The starting design is a 75-residue minibinder with two helices, set against a DUF4833 domain-containing protein from Peronosporaceae.

Target: MSLDFSKVENNPVPLIAEKHNKNVAFVVYRNKNKNVVVYAANIREDGTLDPENPLDVYWIMFEQDGCPREELNMIERNTAYGATVKPREGHPGEYEVTLTSLKDRVIYLSIVDGKPVGRGSINGQEGCTLERVFVLSTTSWGMPKVQHIEIHGKDAQETPRWRRRSRNRAVVSTWS

Starting design: MRRRYRRRKGGGTPEEQIEDVIDEMLNMIELFQIRLALMEESGEATEEDYREIYEEFERNNQMYLRRLRELLRKL

Folding the sequences together gives this model.
Amino acid sequence: MSLDFSKVENNPVPLIAEKHNKNVAFVVYRNKNKNVVVYAANIREDGTLDPENPLDVYWIMFEQDGCPREELNMIERNTAYGATVKPREGHPGEYEVTLTSLKDRVIYLSIVDGKPVGRGSINGQEGCTLERVFVLSTTSWGMPKVQHIEIHGKDAQETPRWRRRSRNRAVVSTWS
Amino acid sequence: MRRRYRRRKGGGTPEEQIEDVIDEMLNMIELFQIRLALMEESGEATEEDYREIYEEFERNNQMYLRRLRELLRKL
């Protein structure tokens, strides 16, 4: 049965891991449509993260036949979905991931039991495994308005952990 | 809101190109709002962080306005 990833309850990660990219670590998805932004590890044949390019970020276009991959454009990378990746000092084979949208939050990328894991803080609790970020938006008079985001994952005891964050700052129009 | 602005390759008519730019601008507005929401999630963003993001948004907005003005001259 095909899941509708425009709905927050339909977690894209298991299907992506099974049928698209076994090395998916986490995703961003939105109620606007079924398309999903994938953050996947590049893992070498020896099971380690590729030091030249540890993380791959791209679209899976679930709205289209064949669910093709599409690359992020420059605005998408630079405004919201992009990531900077660097080696984690003192931790060979691990990487620090900094999302463009979360510059003050580091996500620690590593391999655990042969699978990529991104660890960070969710709702004040450190060491959580990040799984998915959902964006709820509406459209009024043709203009998008993000209402809130939900950040979902699991704590160290593998108990579901999540946070909803309502947008507090207004967009100041400069279209004049 | 419709899918992202990627509808065609090779440019299209001037009217189609104008529609594509408008779609890109709307997508950019949504992306900016997503960034704001994620920054607020941390609780650690400074006023300087917000200023930098608003300045980046303004630069992108001016780029799109220039493209629209150029296309409108072709009508």

The first helix makes most of the contacts. Binder Leu31 lies against target Ile75, Glu76, Thr79, Ala80 and Tyr81, while binder Gln33 hydrogen-bonds to the target backbone at Pro144 and Val146. Near the binder's N-terminus, Arg4 and Arg6 form salt bridges with target Glu70. Nothing here is tested in an assay: structures and effects on binding are all model predictions. Each trial is compared with the baseline, the best design so far.

## Trial 1

R4K+Y64H scores below the starting design, which remains the baseline. Binder Arg4 had touched target Trp59 and paired with Glu70 and Glu76, while binder Tyr64 grazed target Ile75. The variant cannot be placed reliably on the target, so its contacts offer no explanation.

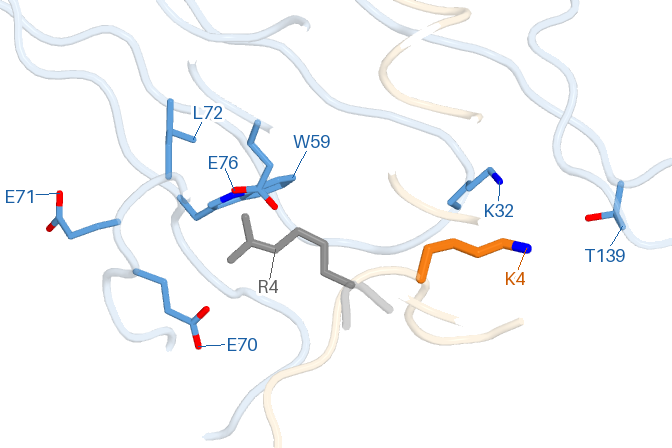
R4K near target Trp59, Glu70 and Glu76, with the old side chain gray, the new one orange and target residues blue. The close-ups each come from a single predicted structure, whose polar contacts are dashed; the text follows the consensus of the predictions, so the two can differ.

## Trial 2

F32I+N60Y comes out ahead in the prediction and becomes the baseline. In the first helix, Ile32 meets target Thr79, whereas Phe32 met Val171. In the second, Tyr60 keeps Asn60's contact with target Ile75. The ring may cover that nonpolar side chain better, though neither mutation is tested alone.

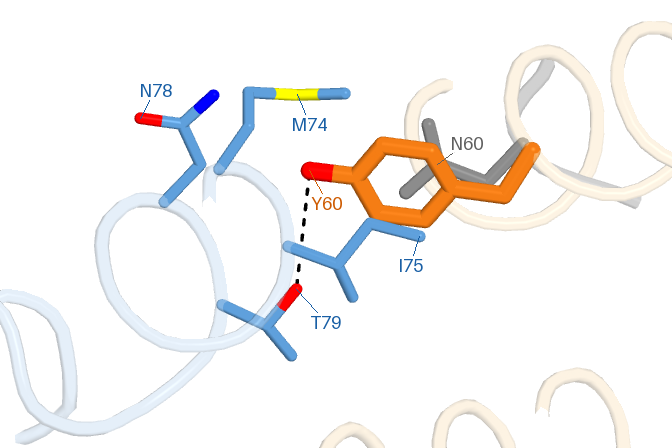
N60Y beside target Ile75, Asn78 and Thr79.

## Trial 3

A37L+E44L scores above the baseline, and both mutations carry forward. Binder Ala37 reached only target Ile149, but leucine also reaches Val146, His148 and Arg165. In the loop between the helices, Leu44 rests against target Asp104, which Glu44 only brushed. Fuller packing and the removal of a negative charge beside aspartate plausibly both help.

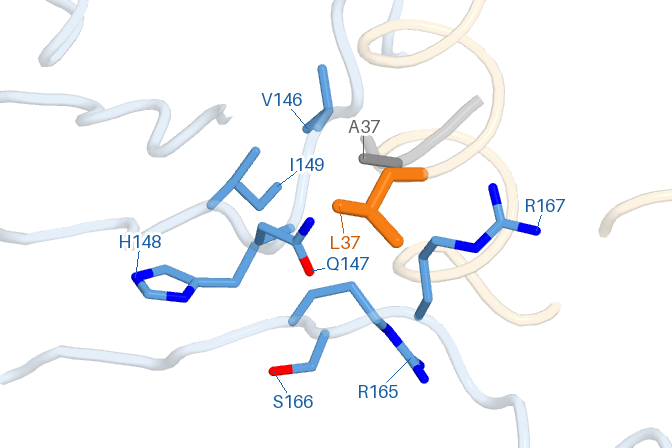
A37L among target Val146, His148, Ile149 and Arg165.

## Trial 4

With I53V+E56L, the design moves ahead in the prediction, giving a new baseline. Binder Val53 touches target Trp175, where Ile53 had no consistent partner, and Leu56 replaces glutamate's hydrogen bond to target Thr79 with nonpolar contact. Binder Ile32 and Leu36 also meet Trp175 now, suggesting a hydrophobic cluster around its ring.

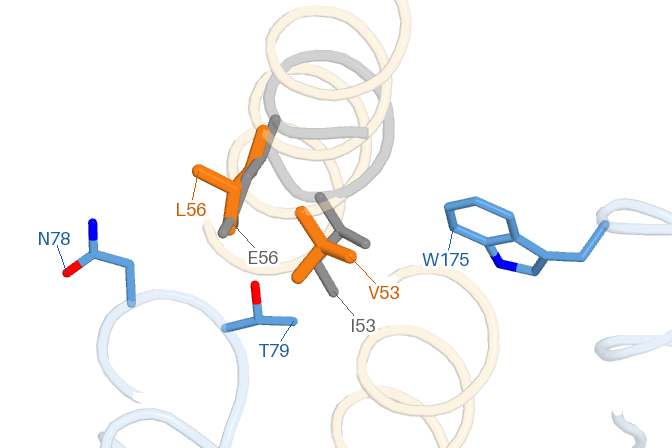
I53V and E56L with target Asn78, Thr79 and Trp175.

## Trial 5

L26V+L38F scores below the baseline and is discarded. Shortening binder Leu26 keeps target Pro144 in reach but loses Met143. Binder Phe38 adds target Leu102 and Val133 to leucine's contacts with Ser101 and Ile149. These additions bring no net benefit, perhaps because the ring fits awkwardly or the loss at position 26 outweighs them.

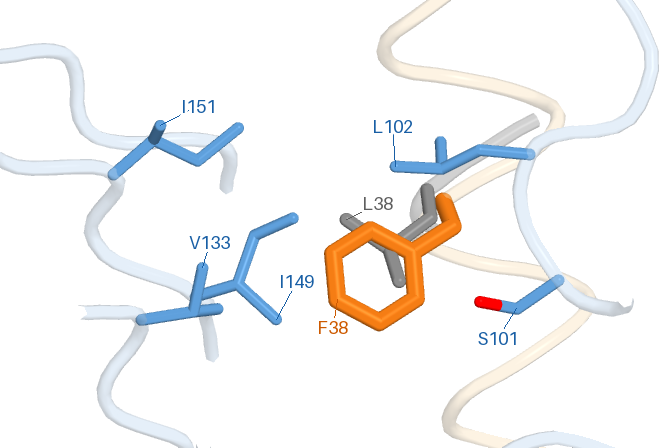
L38F near target Ser101, Leu102, Val133 and Ile149.

## Trial 6

The prediction puts L38A+A45M behind, leaving the baseline unchanged. Binder Ala38 touches target Ser101 and Leu102 but loses Ile149, and Met45 lacks the hydrogen bond that Ala45's backbone made to target Asp104. Binder Ile32 and Leu36 also lose target Trp175, so the cost may extend beyond the mutated sites.

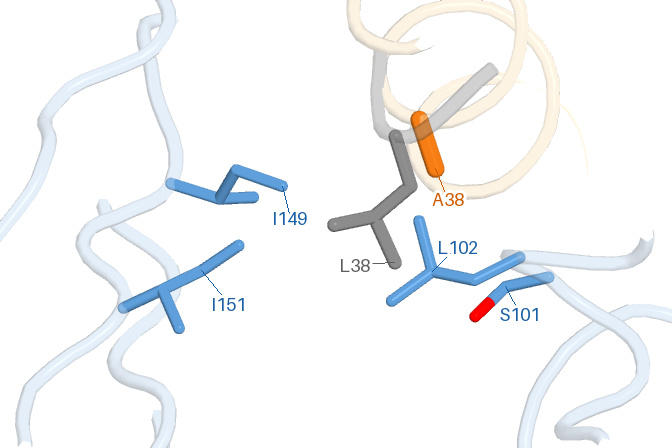
L38A near target Ser101, Leu102 and Ile149.

## Trial 7

D49N+Y60S scores far below the baseline and is dropped. Binder Asn49 removes a negative charge near target Asp104, which should in principle help. However, binder Tyr60 had covered target Ile75 and hydrogen-bonded to Asn78, while serine only skims Ile75. Losing the ring is the likelier cause, although contacts with target Trp175 and Asp104 also disappear elsewhere.

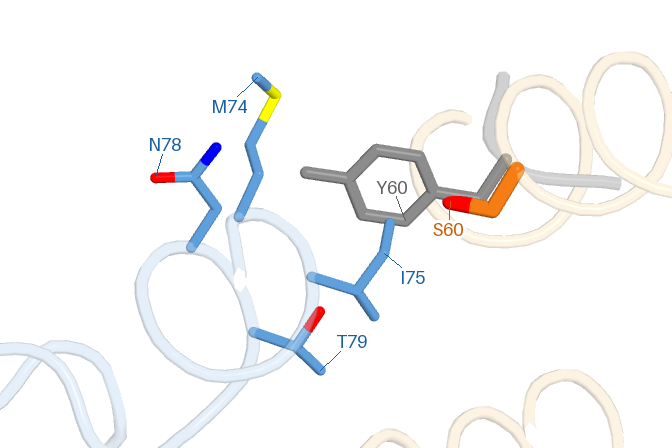
Y60S beside target Ile75 and Asn78.

## Trial 8

E41D+Y64T falls behind in the prediction and is not kept. Binder Asp41 retains glutamate's salt bridge with target Arg163 and adds one with Arg105. In the second helix, Thr64 loses the contact Tyr64 made with target Ile75. That loss, with reduced packing around target Trp175, may outweigh the extra charge pair.

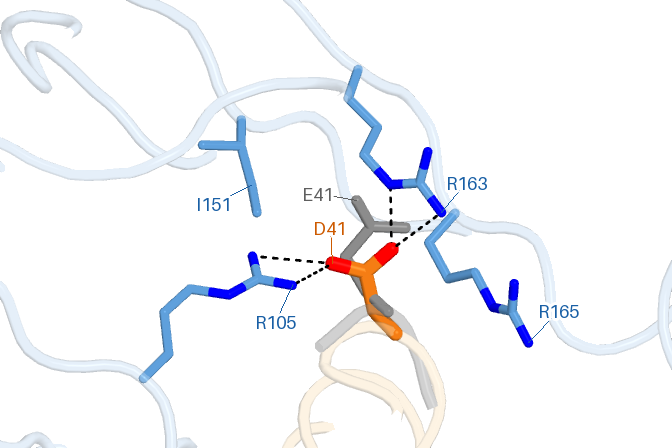
E41D among target Arg105, Arg163 and Arg165.

## Trial 9

The baseline stands, as A45R+F57V scores below it. Binder Arg45 gives up the backbone hydrogen bond to target Asp104 and brings a positive charge close to target Arg165. Binder Val57 loses phenylalanine's contact with target Trp175. Either repulsion or poorer packing could explain the result.

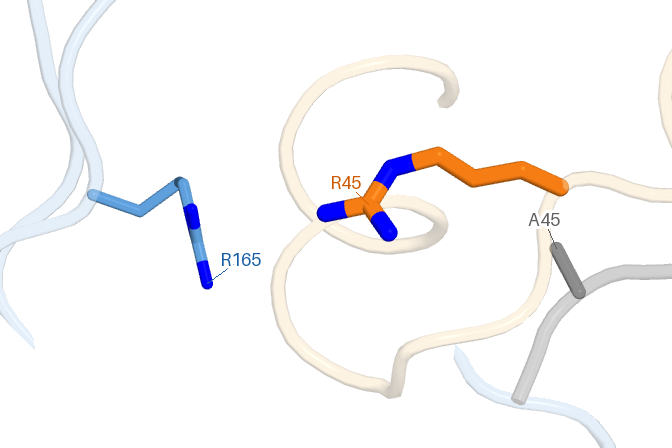
A45R near target Arg165, with the old binder superimposed on the new pose.

## Trial 10

L31V+Y54F comes out far behind in the prediction and is set aside. Binder Val31 keeps target Thr79 and Tyr81 but loses leucine's contacts with Ile75, Glu76 and Ala80. Binder Phe54 loses only tyrosine's marginal contact with target Trp175. The larger change is at position 31, where valine is probably too short for the site and also less suited to a helix.

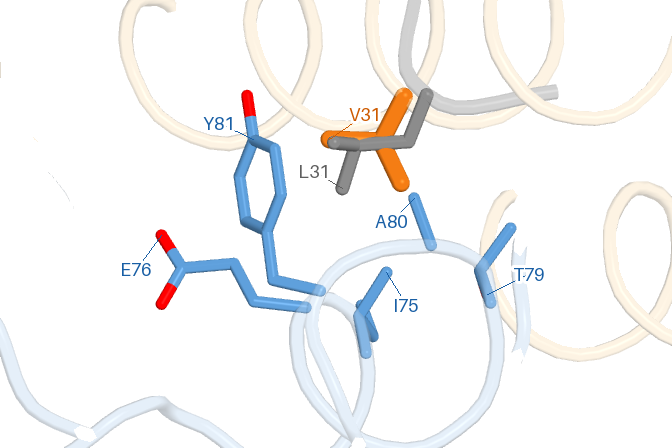
L31V against target Ile75, Glu76, Thr79, Ala80 and Tyr81.

## Trial 11

E41Y+R67E scores above the baseline and replaces it. Binder Tyr41 gives up glutamate's salt bridge with target Arg163 and its contact with Arg165. Instead it lies against target Ile151, Arg163 and Ser166 and hydrogen-bonds to the backbone of Asn123. Binder position 67 has no lasting target contact in either form, which points to the tyrosine, although binder Arg6 also gains salt bridges with target Glu70 and Glu76.

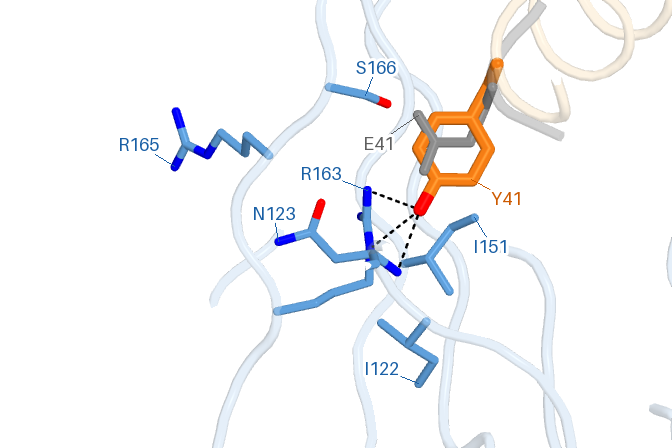
E41Y among target Asn123, Ile151, Arg163 and Ser166.

## Trial 12

E40D+L44M scores about level with the baseline and is not adopted. Binder Asp40 loses glutamate's hydrogen bond and packing with target Asn168 and just grazes Arg167. Binder Met44 touches target Asp104 and Arg105, as leucine did. The Asn168 contact therefore appears dispensable, unless methionine compensates for it.

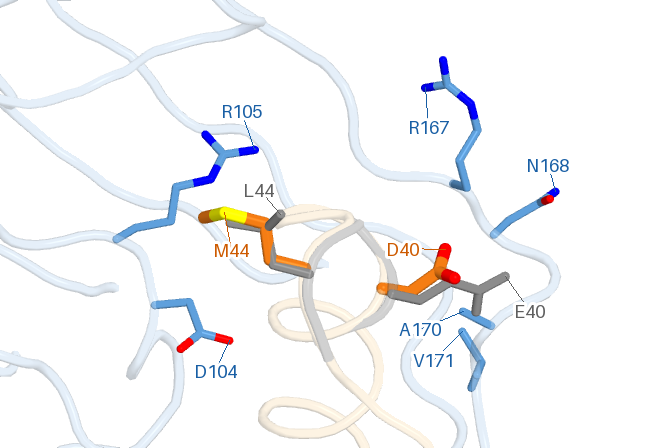
E40D and L44M with target Asp104, Arg105, Arg167 and Asn168.

## Trial 13

For I34H+L37K the prediction is essentially unchanged, and the baseline stays. Binder His34 trades isoleucine's contacts with target Val135 and Val146 for Ala80, Tyr81 and Ile149. Binder Lys37 keeps target Val146 and Ile149 and adds Trp175 and Ser176, its long hydrocarbon stem presumably standing in for leucine.

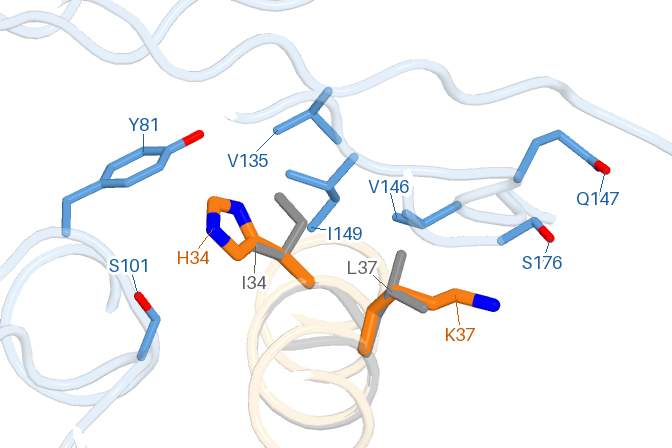
I34H and L37K near target Tyr81, Val135, Val146, Ile149 and Ser176.

## Trial 14

R3A+L38E scores below the baseline and is not retained. Binder Ala3 removes a positive charge near target Lys32. Binder Glu38 keeps target Ile149 and exchanges Ser101 for Leu102, placing a carboxylate between nonpolar side chains. The cost of shielding that charge from water may exceed any relief at position 3.

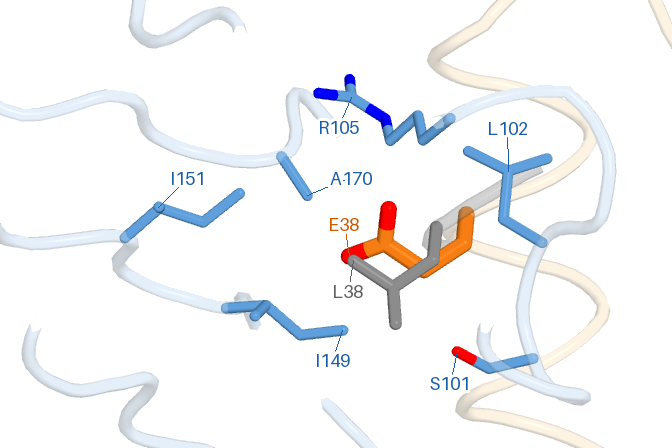
L38E near target Ser101, Leu102 and Ile149.

## Trial 15

L44E+Y60H lands behind in the prediction, so the baseline holds. Binder Glu44 restores a negative charge beside target Asp104 and loses leucine's contact with Arg105. Binder His60 still touches target Ile75 but lacks tyrosine's hydrogen bond to Asn78. Both changes could contribute.

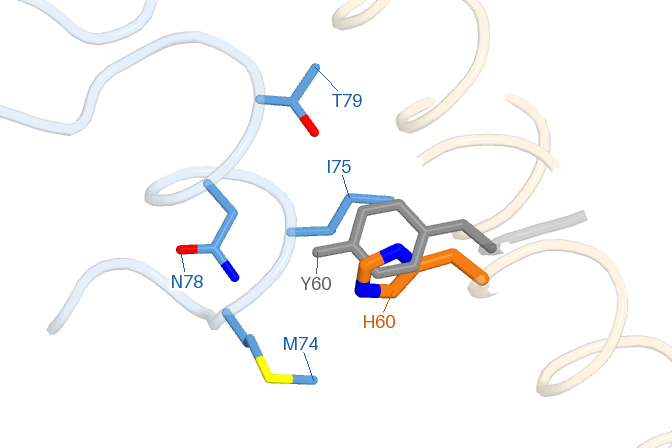
Y60H beside target Ile75 and Asn78.

## Final design

The best design comes from trial 11 and carries F32I+A37L+E41Y+E44L+I53V+E56L+N60Y+R67E. It scores far above the starting design, and its interface is predicted with confidence.

Final design: MRRRYRRRKGGGTPEEQIEDVIDEMLNMIELIQIRLLLMEYSGLATEEDYREVYELFERYNQMYLRELRELLRKL

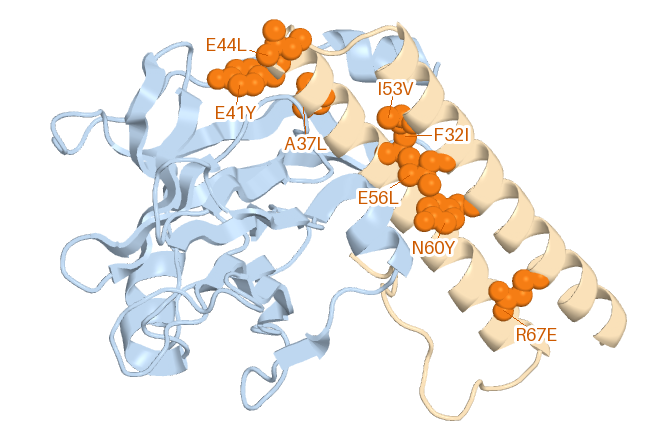
The final complex, with the target pale blue, the binder pale orange and side chains that differ from the start as orange spheres.

## What the target favors

Because the mutations come in pairs, preferences at single positions are inferences. The predictions favor nonpolar coverage of the target helix around Ile75 and Thr79, supplied by binder Leu31, Ile32, Leu56, Tyr60 and Tyr64. Along target Val146 and Ile149, they favor a long side chain at binder position 37 and leucine at 38, where variants with larger, smaller and charged residues all fall behind. Binder position 41 suits tyrosine, which combines packing with a hydrogen bond, and position 44 suits an uncharged leucine or methionine beside target Asp104.

Polar contacts from binder Arg6, Glu30, Gln33 and Arg35 frame this core in both the starting and final designs. The predictions argue against shortening binder positions 31, 60 or 64, enlarging Ala45, disturbing the packing around target Trp175, or placing an acid at binder position 38 or 44.